# Reading side-chain swaps in a minibinder for a DUF1456 family protein

A phenylalanine near the end of the target's chain stands out at this site, an aromatic ring in a tail otherwise rich in acids. The target is a DUF1456 family protein, and the helices beside that tail offer valines, another phenylalanine and a row of acidic side chains. The binder is a helical miniprotein of 80 residues.

Target sequence: MTNNEILRRIQHSLNLKNSQIIKAFEQADFAVAPNQVNDWLKADSDKSVSKMKDKELALFLNGFINLKRGKKDGEQPKPEQKLTNNMIFMKLRIALNMKAEDVLDVLEVVGISLSKYEIGAYFRKPNNKNYKACEDQMLCDFLNGVQFTNRPDSEEFIA

Starting binder sequence: RRYTREEFKENVGRLFLRALERAAARVAAEGSSELTESEKDVIALAAEATGTSPEAARERYLSLLEVFQEQRNYLAALNQ

Predicted complex (target, then binder):
């Protein structure tokens, strides 16, 4: 899954306007032009799509955390040069102020039943023996569950 | 992925029961029956799953919460 697809899924699941994406970057001390945001949001098949780098998605997520939780004084965290799905999952959890139970409830909406122990494996450091790599499907399922929770009348996924 | 209407209802049903259990425990510990934001989210999902108004889903939730509270009180009395 590309960073562009992840950004599009985040935007859709949280019903973000492009102006809110721009504001999130501002909260990470990074200015983006509206055209740059438009070019990132284009389908991967569009010849004019701008490939979003890991650093750029990390800046968005760090800024989104600040937008949702408040920006701390001083130097902002450096964006990761290499961004894993586990890091994306953690940043989204922080931005949405989710306790372990909230993450479990969101996943239950989409039919994923995990224990607190099992969900915790996704948020451990990579060198921990109990670390579990977050697959693309898990990140998608989480974002679908967030969408249903925020927009329970969404028929997009119901047959 | 698409989800069947039956899958959605089953998933929401498990959430609804889990929310009631947590709410009864919270009321026993804190004494307040005010709904949390998490409980409001589950009620909205239940309204959508059952095709009822949010107000109807809320009333059903509160009615069942009384039953869960009575169960907890009875079990607590047995432990004295």
């Amino acid at each position: 899954m590309t960073n562009n697809e992840i950004l599009r899924r985040i935007q859709h699941s949280l019903n973000l306007k492009n102006s809110q994406i721009i504001k999130a970057f501002e909260q990470a001390d990074f200015a983006v032009a509206p055209n740059q945001v438009n070019d990132w949001l284009k389908a991967d098949s569009d010849k004019s799509v701008s490939k979003m780098k890991d650093k750029e998605l990390a800046l968005f997520l760090n800024g989104f955390i600040n937008l949702k939780r408040g920006k701390k004084d001083g130097e902002q965290p450096k964006p990761e040069q290499k961004l894993t799905n586990n890091m994306i999952f953690m940043k989204l959890r922080i931005a949405l102020n989710m306790k372990a139970e909230d993450v479990l409830d969101v996943l239950e909406v989409v039919g994923i039943s995990l224990s607190k122990y099992e969900i915790g494996a996704y948020f451990r450091k990579p060198n921990n023996k109990n670390y579990k790599a977050c697959e693309d499907q898990m990140l998608c399922d989480f974002l679908n569950g967030v969408q249903f929770t925020n927009r329970p009348d969404s028929e997009e996924f119901i047959a | 992925r698409r989800y069947t209407r039956e899958e959605f209802k089953e998933n929401v049903g498990r959430l609804f029961l889990r929310a009631l259990e947590r709410a009864a425990a919270r009321v026993a510990a804190e004494g307040s029956s005010e709904l949390t934001e998490s409980e409001k989210d589950v009620i909205a999902l239940a309204a959508e799953a059952t095709g009822t108004s949010p107000e109807a889903a809320r009333e059903r939730y509160l009615s069942l919460l009384e039953v869960f509270q009575e169960q907890r009180n009875y079990l607590a009395a047995l432990n004295q």

All the structures and binding outcomes here are computed, and none is measured in a laboratory.

At the start, the binder's Tyr3 lies against the target's Val110, Phe148 and Phe157. Along the binder's first helix, Asn11 meets the target's Val109, while Arg14, Arg18 and Arg22 face the acidic pair Asp105 and Glu108. Its second helix reaches the target's Thr149 and Pro152. Throughout, residues numbered above 100 are the target's and the rest are the binder's. Each candidate is made from the running best and compared with it.

## Tyrosine 3 to leucine

Could swapping tyrosine 3 to leucine give the binder a tighter hold on the target? Yes, a tighter hold is predicted. In the binder's opening loop, Tyr3 touches Val110, Phe148 and Phe157 and hydrogen bonds to Asn144. Leucine keeps only Val110, and Leu15 also loses touch with Glu108. These losses do not explain the gain, though a smaller nonpolar side chain may sit more easily here. Leu3 is carried forward.

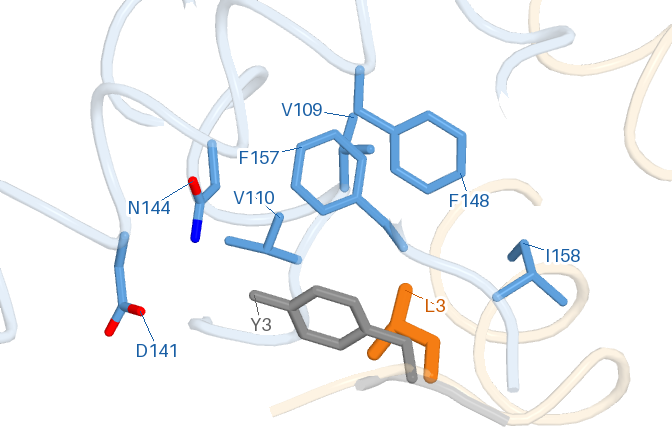
Tyrosine 3 to leucine, with the old side chain in gray, the new one in orange and target residues including Val110, Phe148 and Phe157 in blue. Dashes in these pictures mark polar contacts in a single prediction; only those that persist from model to model count as bonds in the text.

## Asparagine 11 to phenylalanine

Is asparagine 11 to phenylalanine tolerated without loss of affinity? No, predicted affinity falls steeply. Asn11, in the first helix, rests on Val109 and hydrogen bonds to its backbone. A phenyl ring cannot make that bond and needs more room, which may be why the candidate has no reliable placement on the target. Asn11 stays.

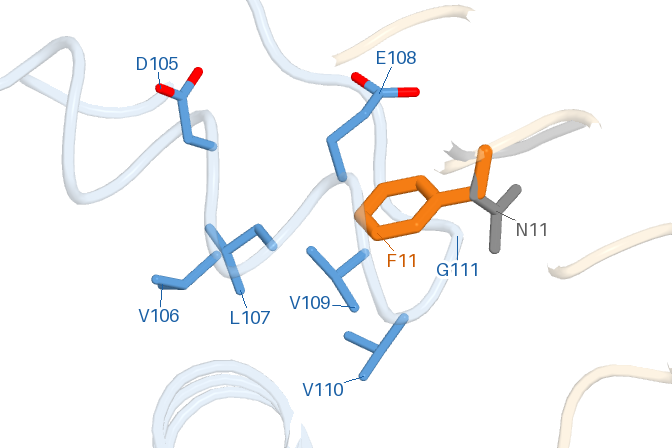
Asparagine 11 to phenylalanine, overlaid on the earlier design's pose beside the target's Glu108, Val109 and Val110.

## Asparagine 11 to arginine

Can anyone tell me whether asparagine 11 to arginine loses or gains affinity? It is predicted to lose a great deal, and the bound arrangement becomes uncertain. Arginine can donate hydrogen bonds, but it is probably too long to meet the Val109 backbone as the short amide does. The swap is dropped.

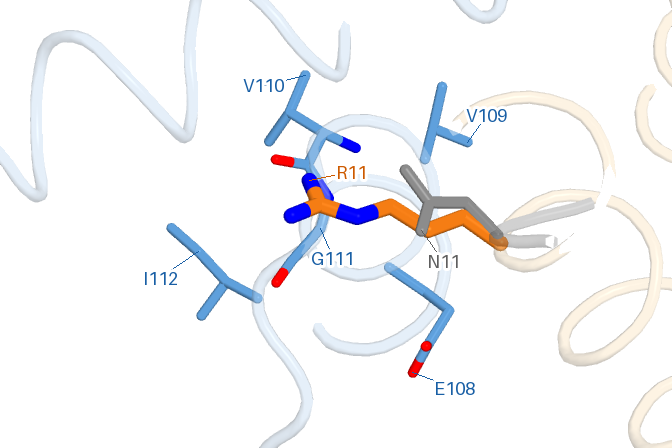
Asparagine 11 to arginine, overlaid on the earlier design's pose beside target residues Glu108 through Ile112.

## Alanine 29 to glycine and aspartate 41 to glutamine

Does swapping alanine 29 to glycine and aspartate 41 to glutamine hurt binding? No, the pair is predicted to help. Position 29, in the first helix, has no lasting contact with the target before or after. In the second helix, Gln41 keeps aspartate's contact with Thr149 and adds a hydrogen bond to Asn150, while Ser38 gains one to Asp102.

A longer, neutral amide plausibly suits this acidic target better than another negative charge, but neither swap is tested alone, so neither can take the credit. Both enter the running best.

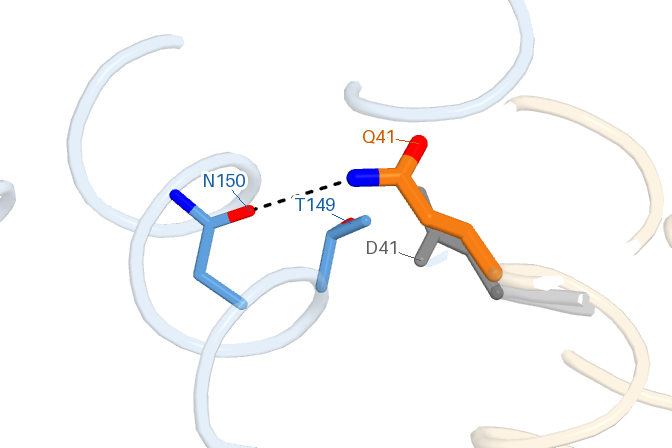
Aspartate 41 to glutamine, with the target's Thr149 and Asn150.

## Phenylalanine 16 to leucine

Is the effect of phenylalanine 16 to leucine on affinity positive, negative or null? Strongly negative, by prediction. Neither side chain at this first-helix position steadily touches the target, yet Thr4 parts from Ile158, Ser38 from Asp102 and Glu48 from Asp153. Such scattered losses suggest that the ring supports the binder's own shape. Phe16 remains.

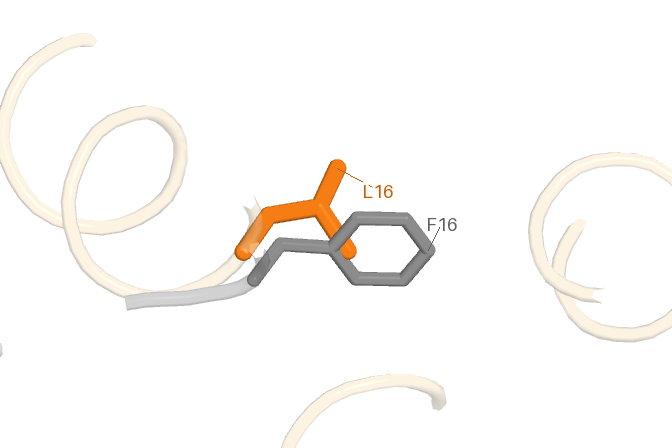
Phenylalanine 16 to leucine, with no target residue near enough to be drawn.

## Asparagine 11 to arginine, with Gly29 and Gln41 in place

Does the present running best hold on as well after swapping asparagine 11 to arginine? No, its modelled hold is much weaker. Asn11 still bonds to the Val109 backbone before the swap, and afterward no trustworthy complex emerges. The changes at positions 29 and 41 apparently cannot compensate, so asparagine is retained.

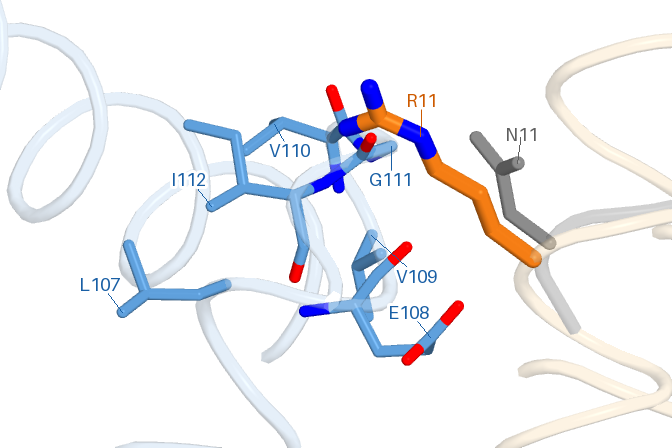
Asparagine 11 to arginine, superimposed on the earlier design's pose near target residues Leu107 through Ile112.

## Phenylalanine 8 to methionine and glutamate 48 to leucine

Could phenylalanine 8 to methionine, together with glutamate 48 to leucine, tighten the hold? No, a far looser hold is expected. In the running best, Phe8 of the first helix nestles against Phe148 and Phe157, and Glu48 of the second lies against Pro152 and Asp153. The candidate cannot be placed with confidence. Losing the packing between aromatic rings is a plausible cause, though the leucine may share the blame. Neither swap is kept.

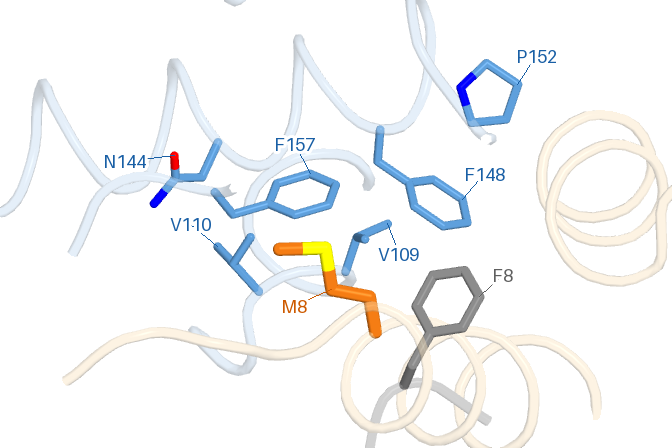
Phenylalanine 8 to methionine, among target residues including Val109, Phe148 and Phe157.

## Leucine 3 to asparagine and asparagine 11 to isoleucine

Are leucine 3 to asparagine and asparagine 11 to isoleucine tolerated together? No, much of the predicted affinity is lost, and the binder's position is left in doubt. By now Leu3 touches Phe148 and shares a backbone hydrogen bond with Ile158. Asparagine brings a polar group to that greasy patch, while isoleucine's side chain cannot hydrogen bond to Val109. Either could do the damage, and both are discarded.

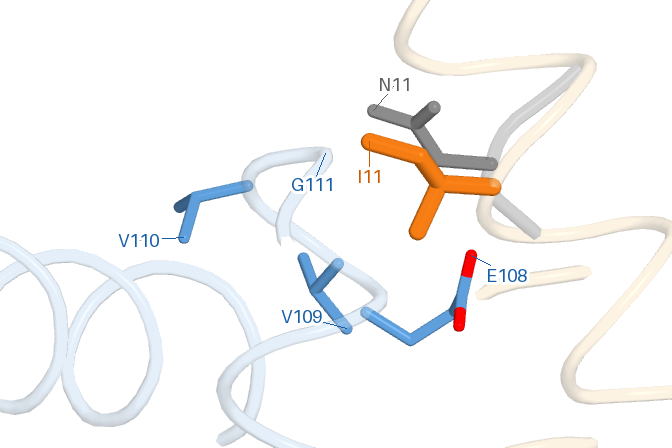
Asparagine 11 to isoleucine, overlaid on the earlier design's pose beside target residues Glu108 through Gly111.

## Glutamate 48 to asparagine

Would you say that glutamate 48 to asparagine loses or gains affinity? Neither, as predicted affinity is about the same. Glu48 leans on Pro152 and Asp153, whereas the shorter asparagine only grazes Pro152 and Glu155. Perhaps relief from charge repulsion offsets the reduced packing, or perhaps glutamate contributes little. The running best is unchanged.

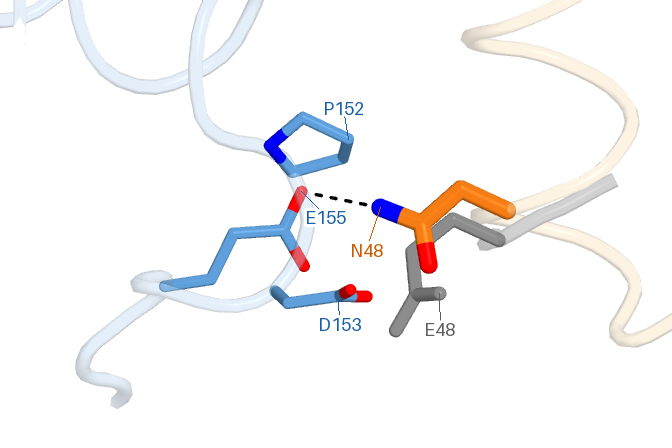
Glutamate 48 to asparagine, with the target's Pro152, Asp153 and Glu155.

## Asparagine 11 to histidine and arginine 18 to lysine

Do asparagine 11 to histidine and arginine 18 to lysine hurt binding? Yes, predicted binding suffers badly, with no dependable bound structure. Arg18, in the first helix, forms salt bridges with Asp105 and Glu108 and hydrogen bonds to the Leu104 backbone. Lysine keeps the charge but lacks arginine's broad, forked tip, and histidine may not reproduce asparagine's fit at Val109. Their effects cannot be separated, and neither goes forward.

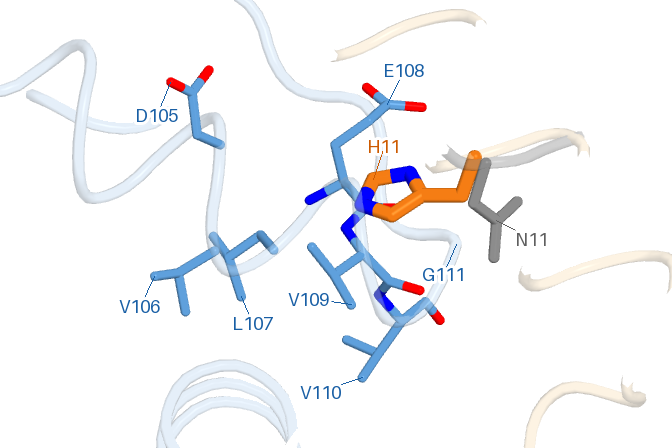
Asparagine 11 to histidine, superimposed on the earlier design's pose near target residues Asp105 through Gly111.

## Leucine 3 to isoleucine and phenylalanine 8 to tyrosine

Is the effect of leucine 3 to isoleucine plus phenylalanine 8 to tyrosine positive, negative or null? The computed effect on affinity is negative. Ile3 preserves the contacts with Phe148 and Ile158, and Tyr8 keeps Phe148 and Phe157 while adding Val109. Elsewhere, Gln41 gains a hydrogen bond to the Thr149 backbone and Glu48 leaves Asp153.

The contacts give no clear reason for the decline. A hydroxyl in nonpolar surroundings or isoleucine's different branching might carry a cost. Leu3 and Phe8 stay.

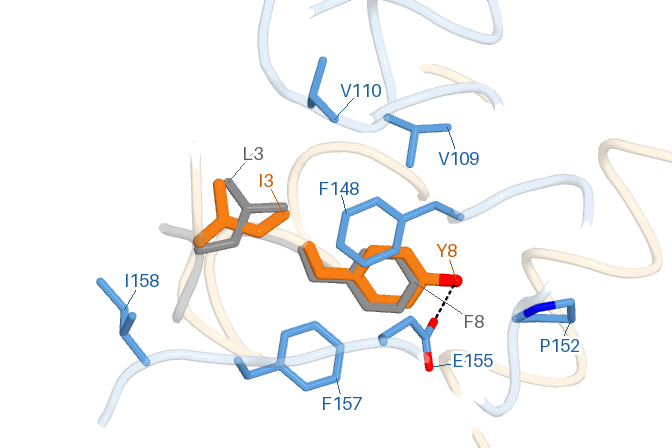
Leucine 3 to isoleucine and phenylalanine 8 to tyrosine, with target residues including Val109, Phe148, Phe157 and Ile158.

## Glutamate 48 to arginine

Does the binder still hold on as well after swapping glutamate 48 to arginine? Yes, and it is predicted to hold even better. Arg48 keeps Pro152, gives up Asp153, and adds a salt bridge with Glu155 and a hydrogen bond to the Phe148 backbone. Nearby, Leu45 shifts from Pro152 to Val109. Since neutral asparagine makes little difference here, the gain probably comes from arginine's reach and positive charge more than from removing an acid. Arg48 joins the running best.

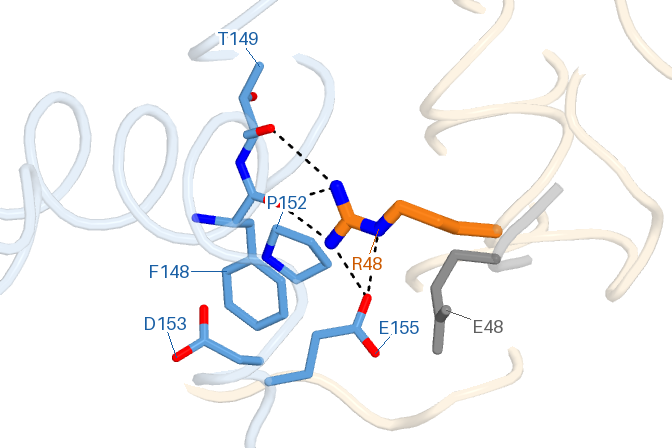
Glutamate 48 to arginine, with target residues including Phe148, Pro152 and Glu155.

## Arginine 5 to phenylalanine and arginine 22 to glutamate

Could arginine 5 to phenylalanine and arginine 22 to glutamate give a tighter hold? No, the predicted hold is far looser. Both lie in the first helix. Phe5 touches Phe157 as arginine does, but Glu22 loses Arg22's salt bridge with Asp105 and its contact with Glu101. Ser38 switches from Asp102 to Asp105, Leu45 leaves Thr149, and Arg48 no longer pairs with Glu155. An acid facing acids is the natural suspect, although that swap is not isolated. Both arginines remain.

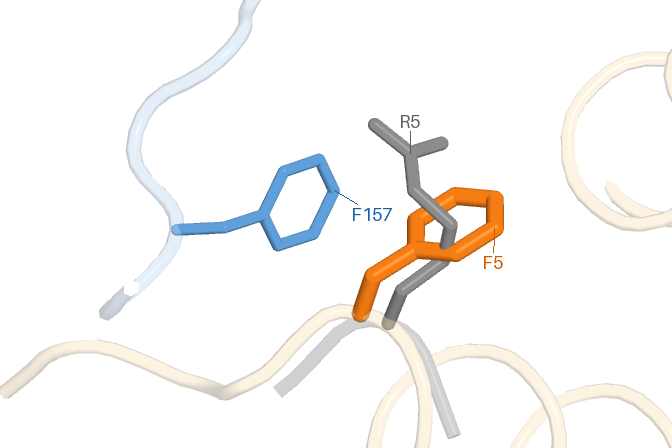
Arginine 5 to phenylalanine, beside the target's Phe157.

## Asparagine 11 to arginine, with Arg48 in place

Is asparagine 11 to arginine tolerated in a binder carrying Arg48? No, computed affinity again drops sharply, and no convincing bound arrangement appears. The same result in three backgrounds suggests a local need for asparagine's compact fit and hydrogen bond at Val109. The swap is set aside.

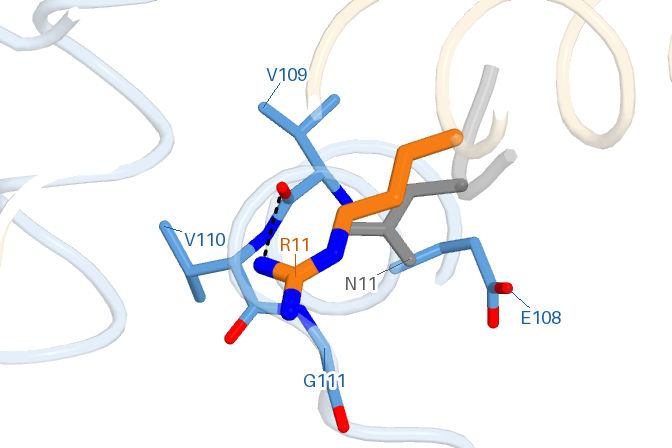
Asparagine 11 to arginine, with target residues Glu108 through Gly111.

## Serine 38 to tyrosine

Who can tell me whether serine 38 to tyrosine loses or gains affinity? It is expected to lose heavily. Ser38, in the second helix, hydrogen bonds to Asp102, whereas with tyrosine it is unclear how the binder would sit. Both carry a hydroxyl, but tyrosine's lies beyond a bulky ring that probably does not fit. Serine stays.

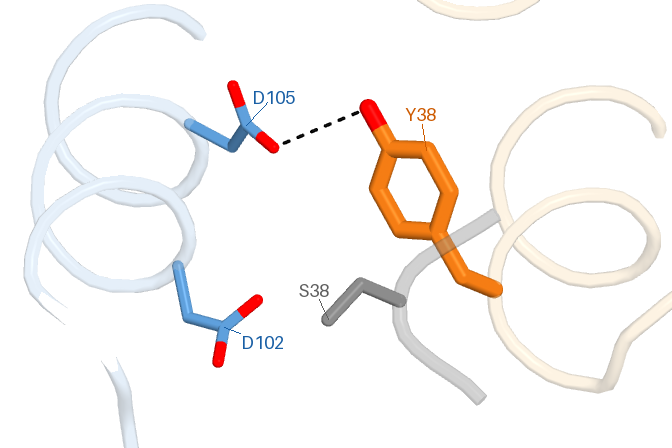
Serine 38 to tyrosine, with the target's Asp102 and Asp105.

## Arginine 5 to valine

Does arginine 5 to valine hurt binding? Yes, the predicted harm is large. Arg5 lies against Phe157, while valine merely brushes Ile158. The backbone of Leu3 trades its bond with Ile158 for bonds with Phe157 and Ala159, Thr4 loses Ile158, and Phe8 loses Val109. A short, branched side chain seems unable to keep the target's tail aligned in the same way. Arg5 is retained.

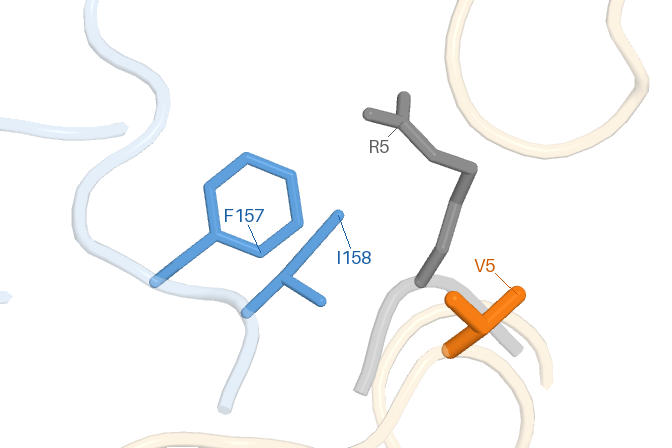
Arginine 5 to valine, with the target's Phe157 and Ile158.

## The overall best and what this target wants

The overall best combines tyrosine 3 to leucine, alanine 29 to glycine, aspartate 41 to glutamine and glutamate 48 to arginine. It is predicted to bind far better than the start, and its interface is modelled with confidence.

Final binder sequence: RRLTREEFKENVGRLFLRALERAAARVAGEGSSELTESEKQVIALAARATGTSPEAARERYLSLLEVFQEQRNYLAALNQ

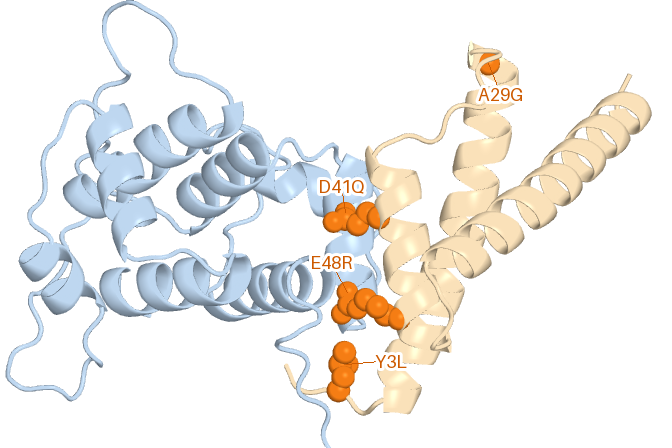
The whole final complex, with the target in pale blue, the binder in pale orange and the side chains that differ from the start as orange spheres.

What, then, should a binder offer? Against the target's Val109, Val110, Phe148 and Phe157, the predictions favor nonpolar side chains, with leucine at binder position 3 and phenylalanine at 8, flanked by the long Arg5. They favor compact hydrogen bonding residues at 11 and 38, asparagine for the Val109 backbone and serine for Asp102. Toward the target's acids they favor arginine, most directly at 48. Arg18 and Arg22 are changed only in paired swaps, and Arg14, which pairs with Glu108, goes untested. Glutamine at 41 is favored in company with glycine at 29.

The predictions argue against replacing Asn11, putting a bulky ring at 38 or shortening Arg5 to valine, and more tentatively against an acid at 22. They also favor keeping Phe16, which appears to support the interface without being part of it.